Changing a nanobody against the 23S rRNA intervening sequence protein

The target is the bacterial 23S rRNA intervening sequence protein, or possibly one domain of it.

Target sequence: MTETGNTIKSFKDLIVYKSLYSTMLVCLKEVVPNLPKEEKFDLADQIRRCCKAGPALIAEGFAKRYQKLYWRKYIDDTIGECNEMIHHLMICVDVYSGYVDSKKCLELIGQYDVICRQLTKLKQVWTNYHDLRS

Starting nanobody, numbered sequentially along the chain: QVQLVESGGGLVQAGGSLRLSCTASGRTSSLFRLAWFRQAPGKEREFLATVFTNGGSTYYMDSVKGRFTISRDKGKNTVYLQMDSLKPEDTAVYYCTARLYSNLRKAYWGQGTQVTVSS

Predicted complex (target, then binder):
């Protein structure tokens, strides 16, 4: 993730947050509503909760970013949510291609995979920051 | 660029068991997930079970949950489908499939192995 020439003052300035938020919106608009009725309280509910959790974890963790153990944990938890989204979206492709656009789901899987790599880099950058300042 | 080879199909009596194997070769280091599908004559290909390589999590269709078990041998790049309590309606060609992290949009498929369950 490359920072702009501006100081990072809010979680909203993070590239990973922007990506998590935009990917969440696509899941909520184009995946969840198209799943069949029997998944309303199962797969659809799981996707809804999981895709919302990612950006929320970054927002909360960013407020605590100068506390090494908290920021690192929130980043790890967000990686976990992204991996769960990849799992759920692959189920949409395997089982529900007649309901949800498989091409869109595969694009979303790819986006979450990129986000996971960005989060891993973010974690390493802040681990180094904390080590140098301690 | 993986090749998948299924084996272990055959004729079995209702109530019996079979264990299918699928061995992946080629660029297996970027395997994302392996899965089993089946196709009975005149029907669409049907998803059965999957295993993800990161963490080893699994997912099963309700129609086979409790009867079929997917498992993976990391050392041999092999995925198995243990099929117990087989029914005549399980008669189909069974396919192994894989996707790779390097190109998630490309599905790789084996040639299939026939399973026939007689009453």

Nothing here is measured; all structures and outcomes are predictions.

The first variant changes F to Q at position 32 in CDR1 and R to K at 105 in CDR3. The predicted binding outlook is strongly negative. F32 lies against the target's I86 and M90, while R105 only grazes its L106 and E107. The variant cannot be placed reliably, perhaps because polar glutamine suits that greasy patch poorly, though either change could be responsible. The starting design remains the current lead.

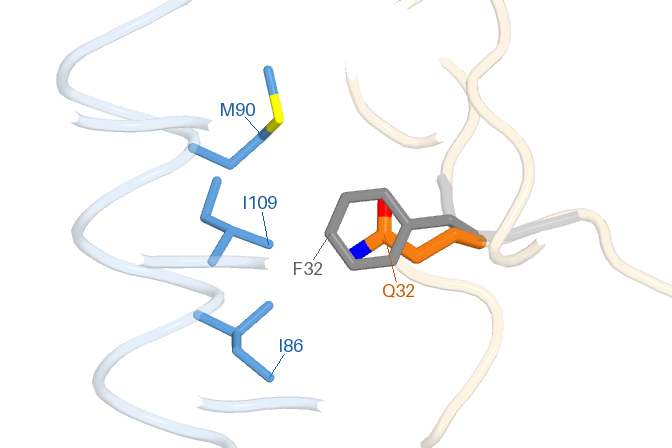
F to Q at 32, laid onto the earlier pose near target I86, M90 and I109, with the old side chain gray, the new one orange and target residues blue. The close-ups each come from a single predicted structure, whose polar contacts are dashed; a bond that most other predictions lack is treated as absent in the text.

Next come F to L at 32 and R to Y at 33. From what the model says, the pair likely diminishes binding greatly. R33, also in CDR1, rests on the target's M90 and forms a salt bridge with its D94. Tyrosine cannot supply that charge, which may be why no convincing complex emerges.

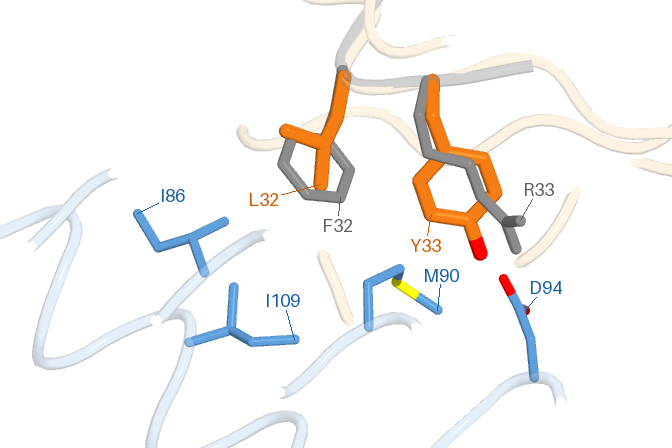
F to L at 32 and R to Y at 33, laid onto the earlier pose near target I86, M90 and D94.

Following R to T at 33 alone, the modelled complex is far less stable. Threonine is short and neutral, and the binder's placement becomes uncertain. Evidently arginine's reach to the target's M90, its charge at D94, or both matter here.

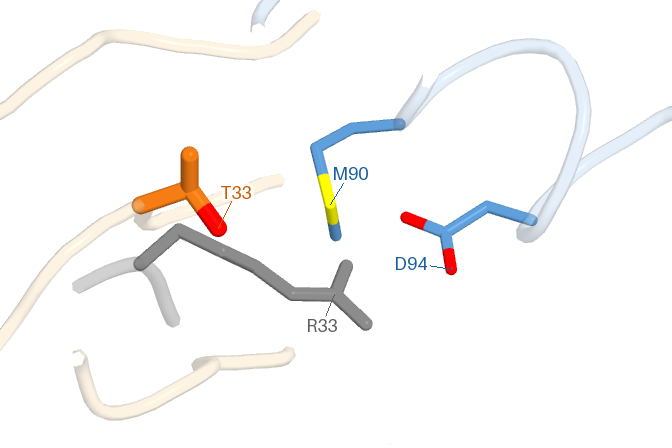
R to T at 33, with target M90 and D94.

With R to L at 33 and L to Y at 104, the predicted outlook is much poorer. Leucine cannot make the salt bridge, and tyrosine adds bulk where CDR3's L104 meets the target's I109. No dependable pose results, and the two effects cannot be separated.

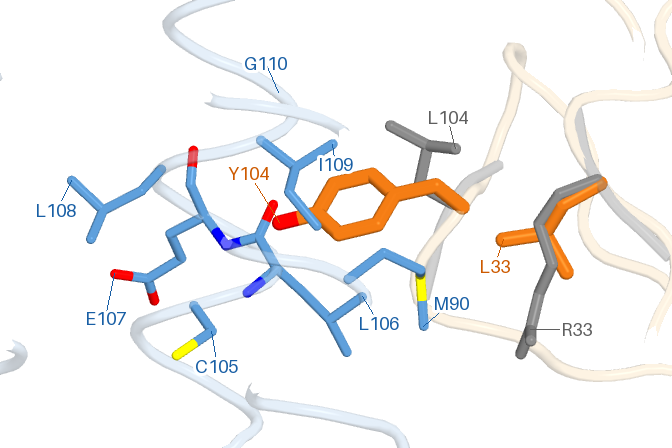
R to L at 33 and L to Y at 104, laid onto the earlier pose near target M90, L106 and I109.

Changing R to I at 33 and R to W at 99 likely weakens binding severely, the model says. Both arginines lean on the target's M90, and R99, in CDR3, also reaches its L106. The hydrophobic replacements give no settled pose, so greasiness alone seems insufficient.

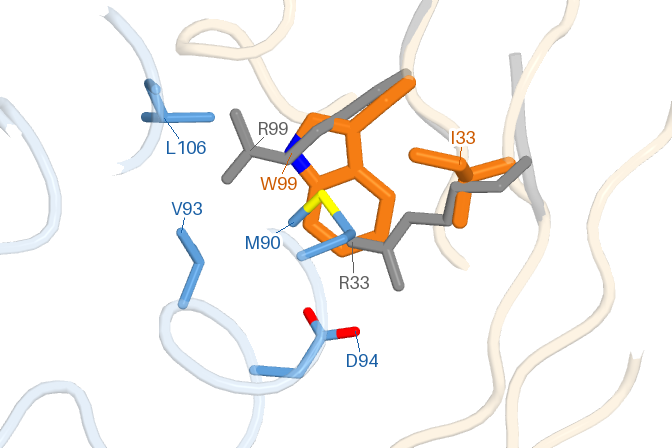
R to I at 33 and R to W at 99, laid onto the earlier pose near target M90, D94 and L106.

After Y to I at 59 in CDR2, the complex is predicted to be much less stable. The tyrosine covers the target's I91, and without it the docking is unreliable. A shorter, branched side chain probably cannot stand in for the flat ring.

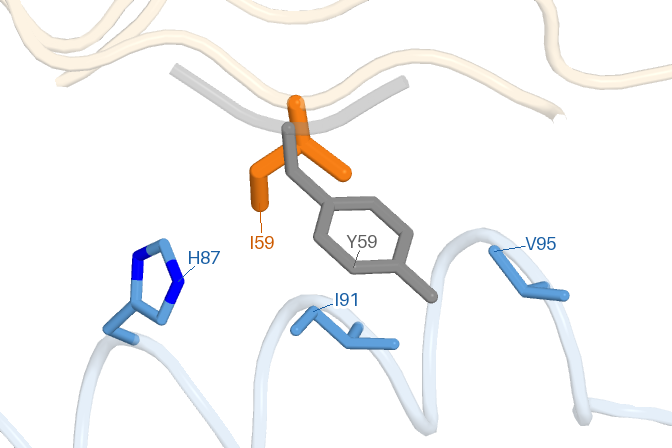
Y to I at 59, with target H87, I91 and V95.

For F to Y at 32 with T to S at 58 in CDR2, the computed outlook is sharply negative. Y32 keeps the target's M90 but loses I86, and S58 gives up threonine's faint touch on its H87. The binder's R105 gains a hydrogen bond to the target's L106 backbone, but R33 slips off M90, M61 off V95 and R99 off L106. The interface appears to loosen broadly.

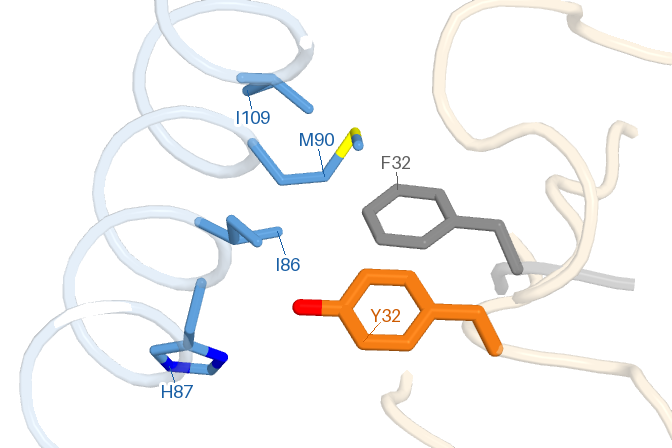
F to Y at 32, with target I86, H87, M90 and I109.

The model expects R to K at 33 with Y to F at 101 to diminish binding greatly. Lysine keeps the charge but lacks arginine's forked hydrogen-bonding tip, and phenylalanine removes the hydroxyl from a CDR3 ring lying against the target's D113. Both look conservative, yet together they leave no trustworthy pose.

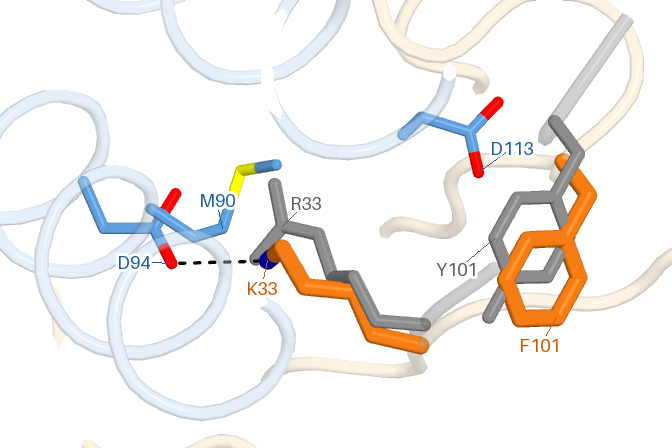
R to K at 33 and Y to F at 101, with target M90, D94 and D113.

Following Y to W at 101, the modelled complex is more stable. Tryptophan keeps the contact with the target's D113 and adds its I86 and I109. The larger ring probably buries hydrophobic surface that tyrosine leaves open. This variant becomes the current lead, and W101 is carried forward.

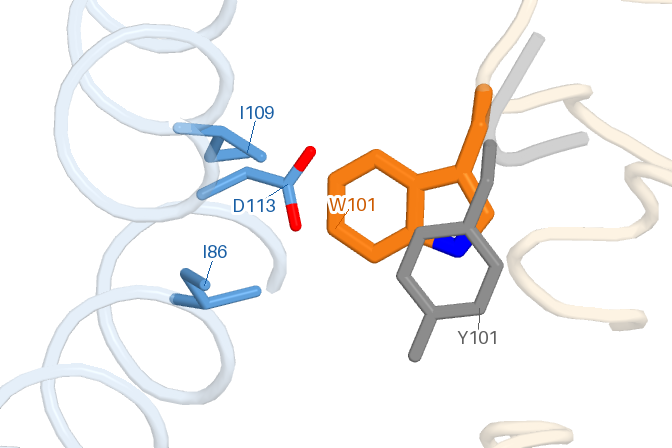
Y to W at 101, with target I86, I109 and D113.

With R to N at 33 and W to N at 101, the predicted outlook is far worse than for the current lead. Small, neutral asparagines can reproduce neither the salt bridge to the target's D94 nor the broad cover over its I86, I109 and D113. The binder finds no clear seat.

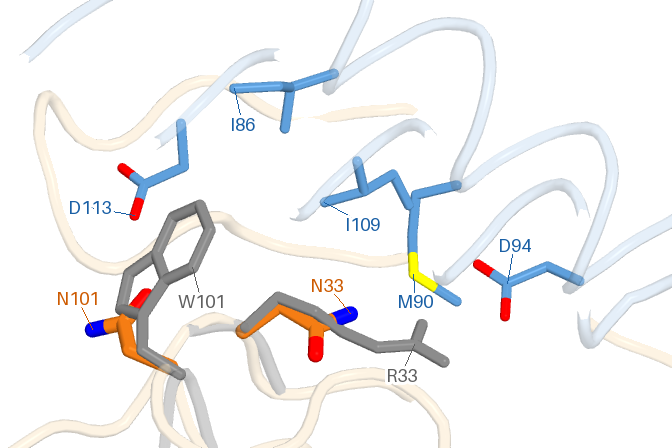
R to N at 33 and W to N at 101, laid onto the earlier pose near target I86, D94, I109 and D113.

By the model's account, R to I at 99 likely costs a great deal of binding. Arginine spans the target's M90 and L106, whereas the isoleucine variant has no reliable placement. Length or a polar tip may matter, but the contacts do not say which.

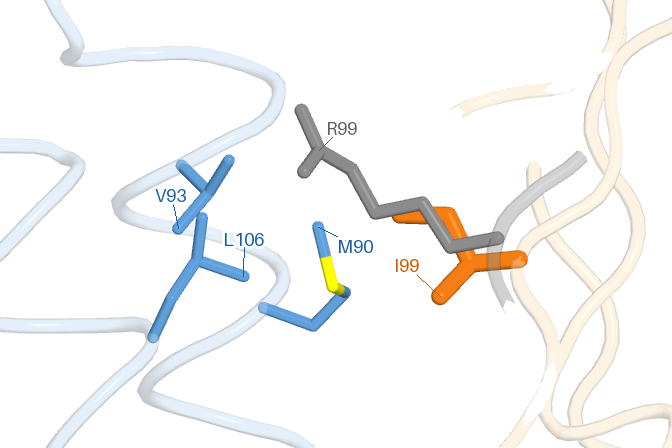
R to I at 99, with target M90, V93 and L106.

After F to W at 32 and S to K at 57 in CDR2, the computed complex is far less stable. In the current lead, F32 reaches the target's I109 as well as I86 and M90. W32 loses I109, as does W101, suggesting that the two large rings compete for room. K57, like the serine here, only brushes the target's H87, and also skims its E84. The binder's R105 leaves the target's K103, shedding both packing and an awkward pairing of positive charges.

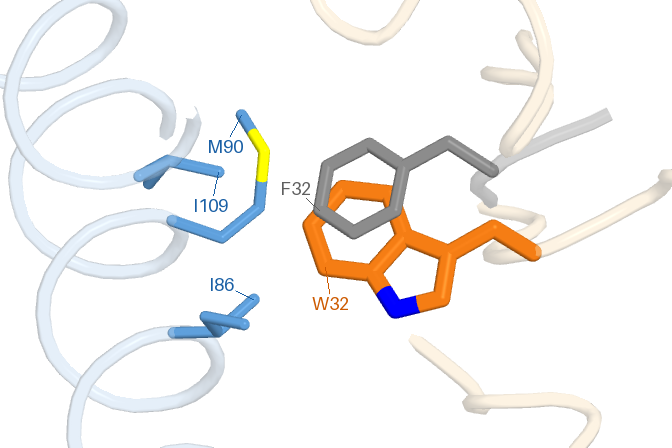
F to W at 32, with target I86, M90 and I109.

For F to L at 52 in CDR2, the predicted outlook is negative. Phenylalanine lies across the target's H87 and M90, while leucine holds only H87. The ring's breadth seems necessary to cover both.

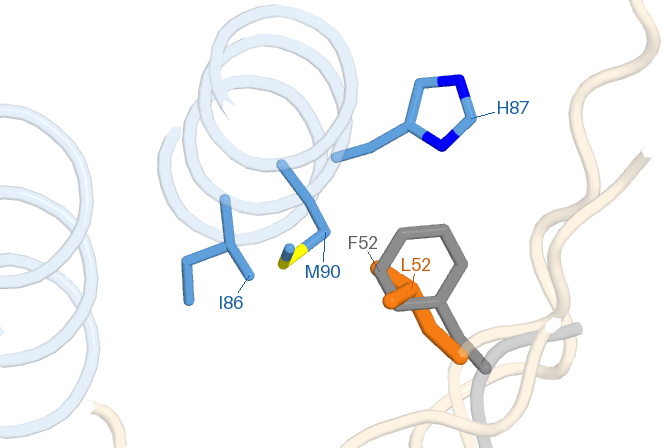
F to L at 52, with target I86, H87 and M90.

From what the model says, F to L at 32 with R to F at 105 likely enhances binding. L32 retains only the target's M90, giving up I86 and I109. F105 keeps arginine's packing against the target's K103 and L106, adds E107, and removes the positive charge beside K103. That relief is a plausible explanation, but neither change is tested alone. Both are carried into the new current lead.

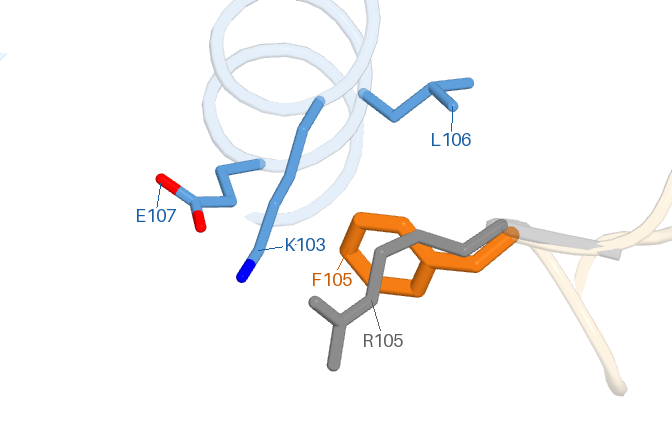
R to F at 105, with target K103, L106 and E107.

Following T to K at 58, the modelled complex is about equally stable. Either side chain merely skirts the target's H87, so the added charge seems to find little to act on. The current lead keeps T58.

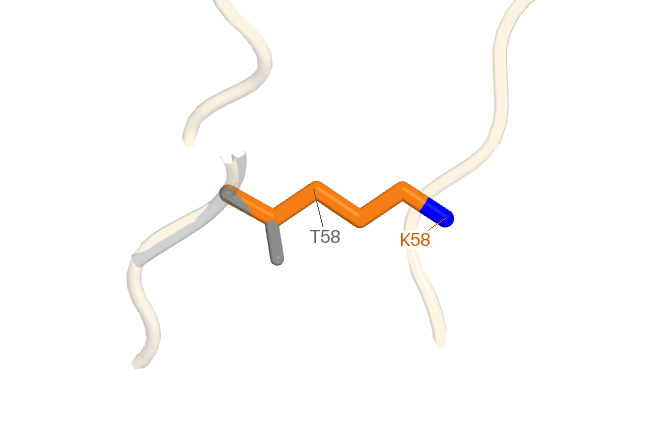
T to K at 58, with no target residue close enough to be drawn.

With R to S at 33, the predicted outlook is negative. Serine loses the salt bridge to the target's D94 and hardly reaches its M90. A pose survives, unlike with earlier replacements here, perhaps because this lead has more support elsewhere. R33 stays.

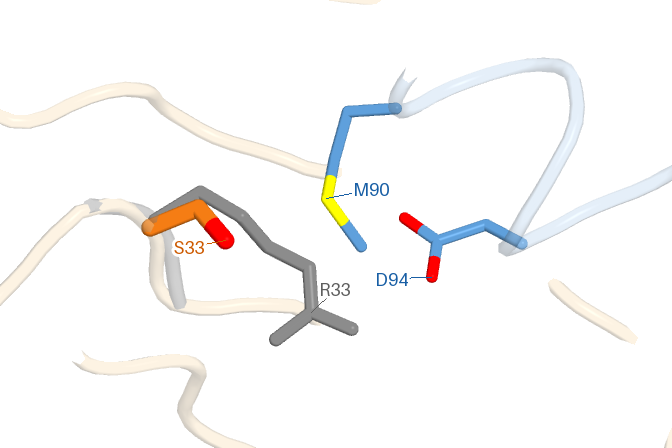
R to S at 33, with target M90 and D94.

The best design overall carries F to L at 32, Y to W at 101 and R to F at 105. It is predicted to bind far better than the start, with a confidently modelled interface.

Final sequence: QVQLVESGGGLVQAGGSLRLSCTASGRTSSLLRLAWFRQAPGKEREFLATVFTNGGSTYYMDSVKGRFTISRDKGKNTVYLQMDSLKPEDTAVYYCTARLWSNLFKAYWGQGTQVTVSS

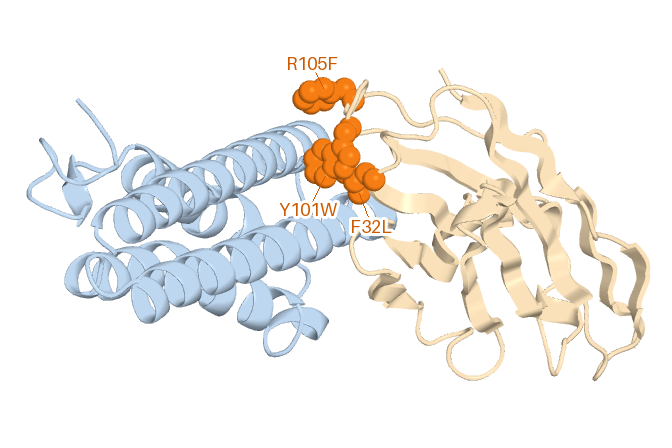
The whole final complex, with the target pale blue, the binder pale orange and side chains that differ from the start as orange spheres.

On this helical face, the predictions favor broad hydrophobic cover around one salt bridge. The target's M90 is the hub, met by the binder's L32, R33, F52 and R99. Position 33 wants arginine to pair with the target's D94, and position 99 does best with arginine too. Aromatic rings are preferred at 52, over the target's H87 and M90, and at 59, over its I91, with tryptophan at 101 spanning I86, I109 and D113. Leucine at 32 and phenylalanine at 105 are favored as a pair.

In support, the binder's S57 hydrogen-bonds to the target's H87, L104 meets I109, and framework F37, F47 and M61 cover D94 and V95, though none is tested alone. Position 58 tolerates lysine without benefit. The predictions argue against replacing R33 or R99 and against trading the rings at 52 and 59 for aliphatic side chains. More tentatively, they disfavor polar or larger residues at 32 and a positive charge beside the target's K103.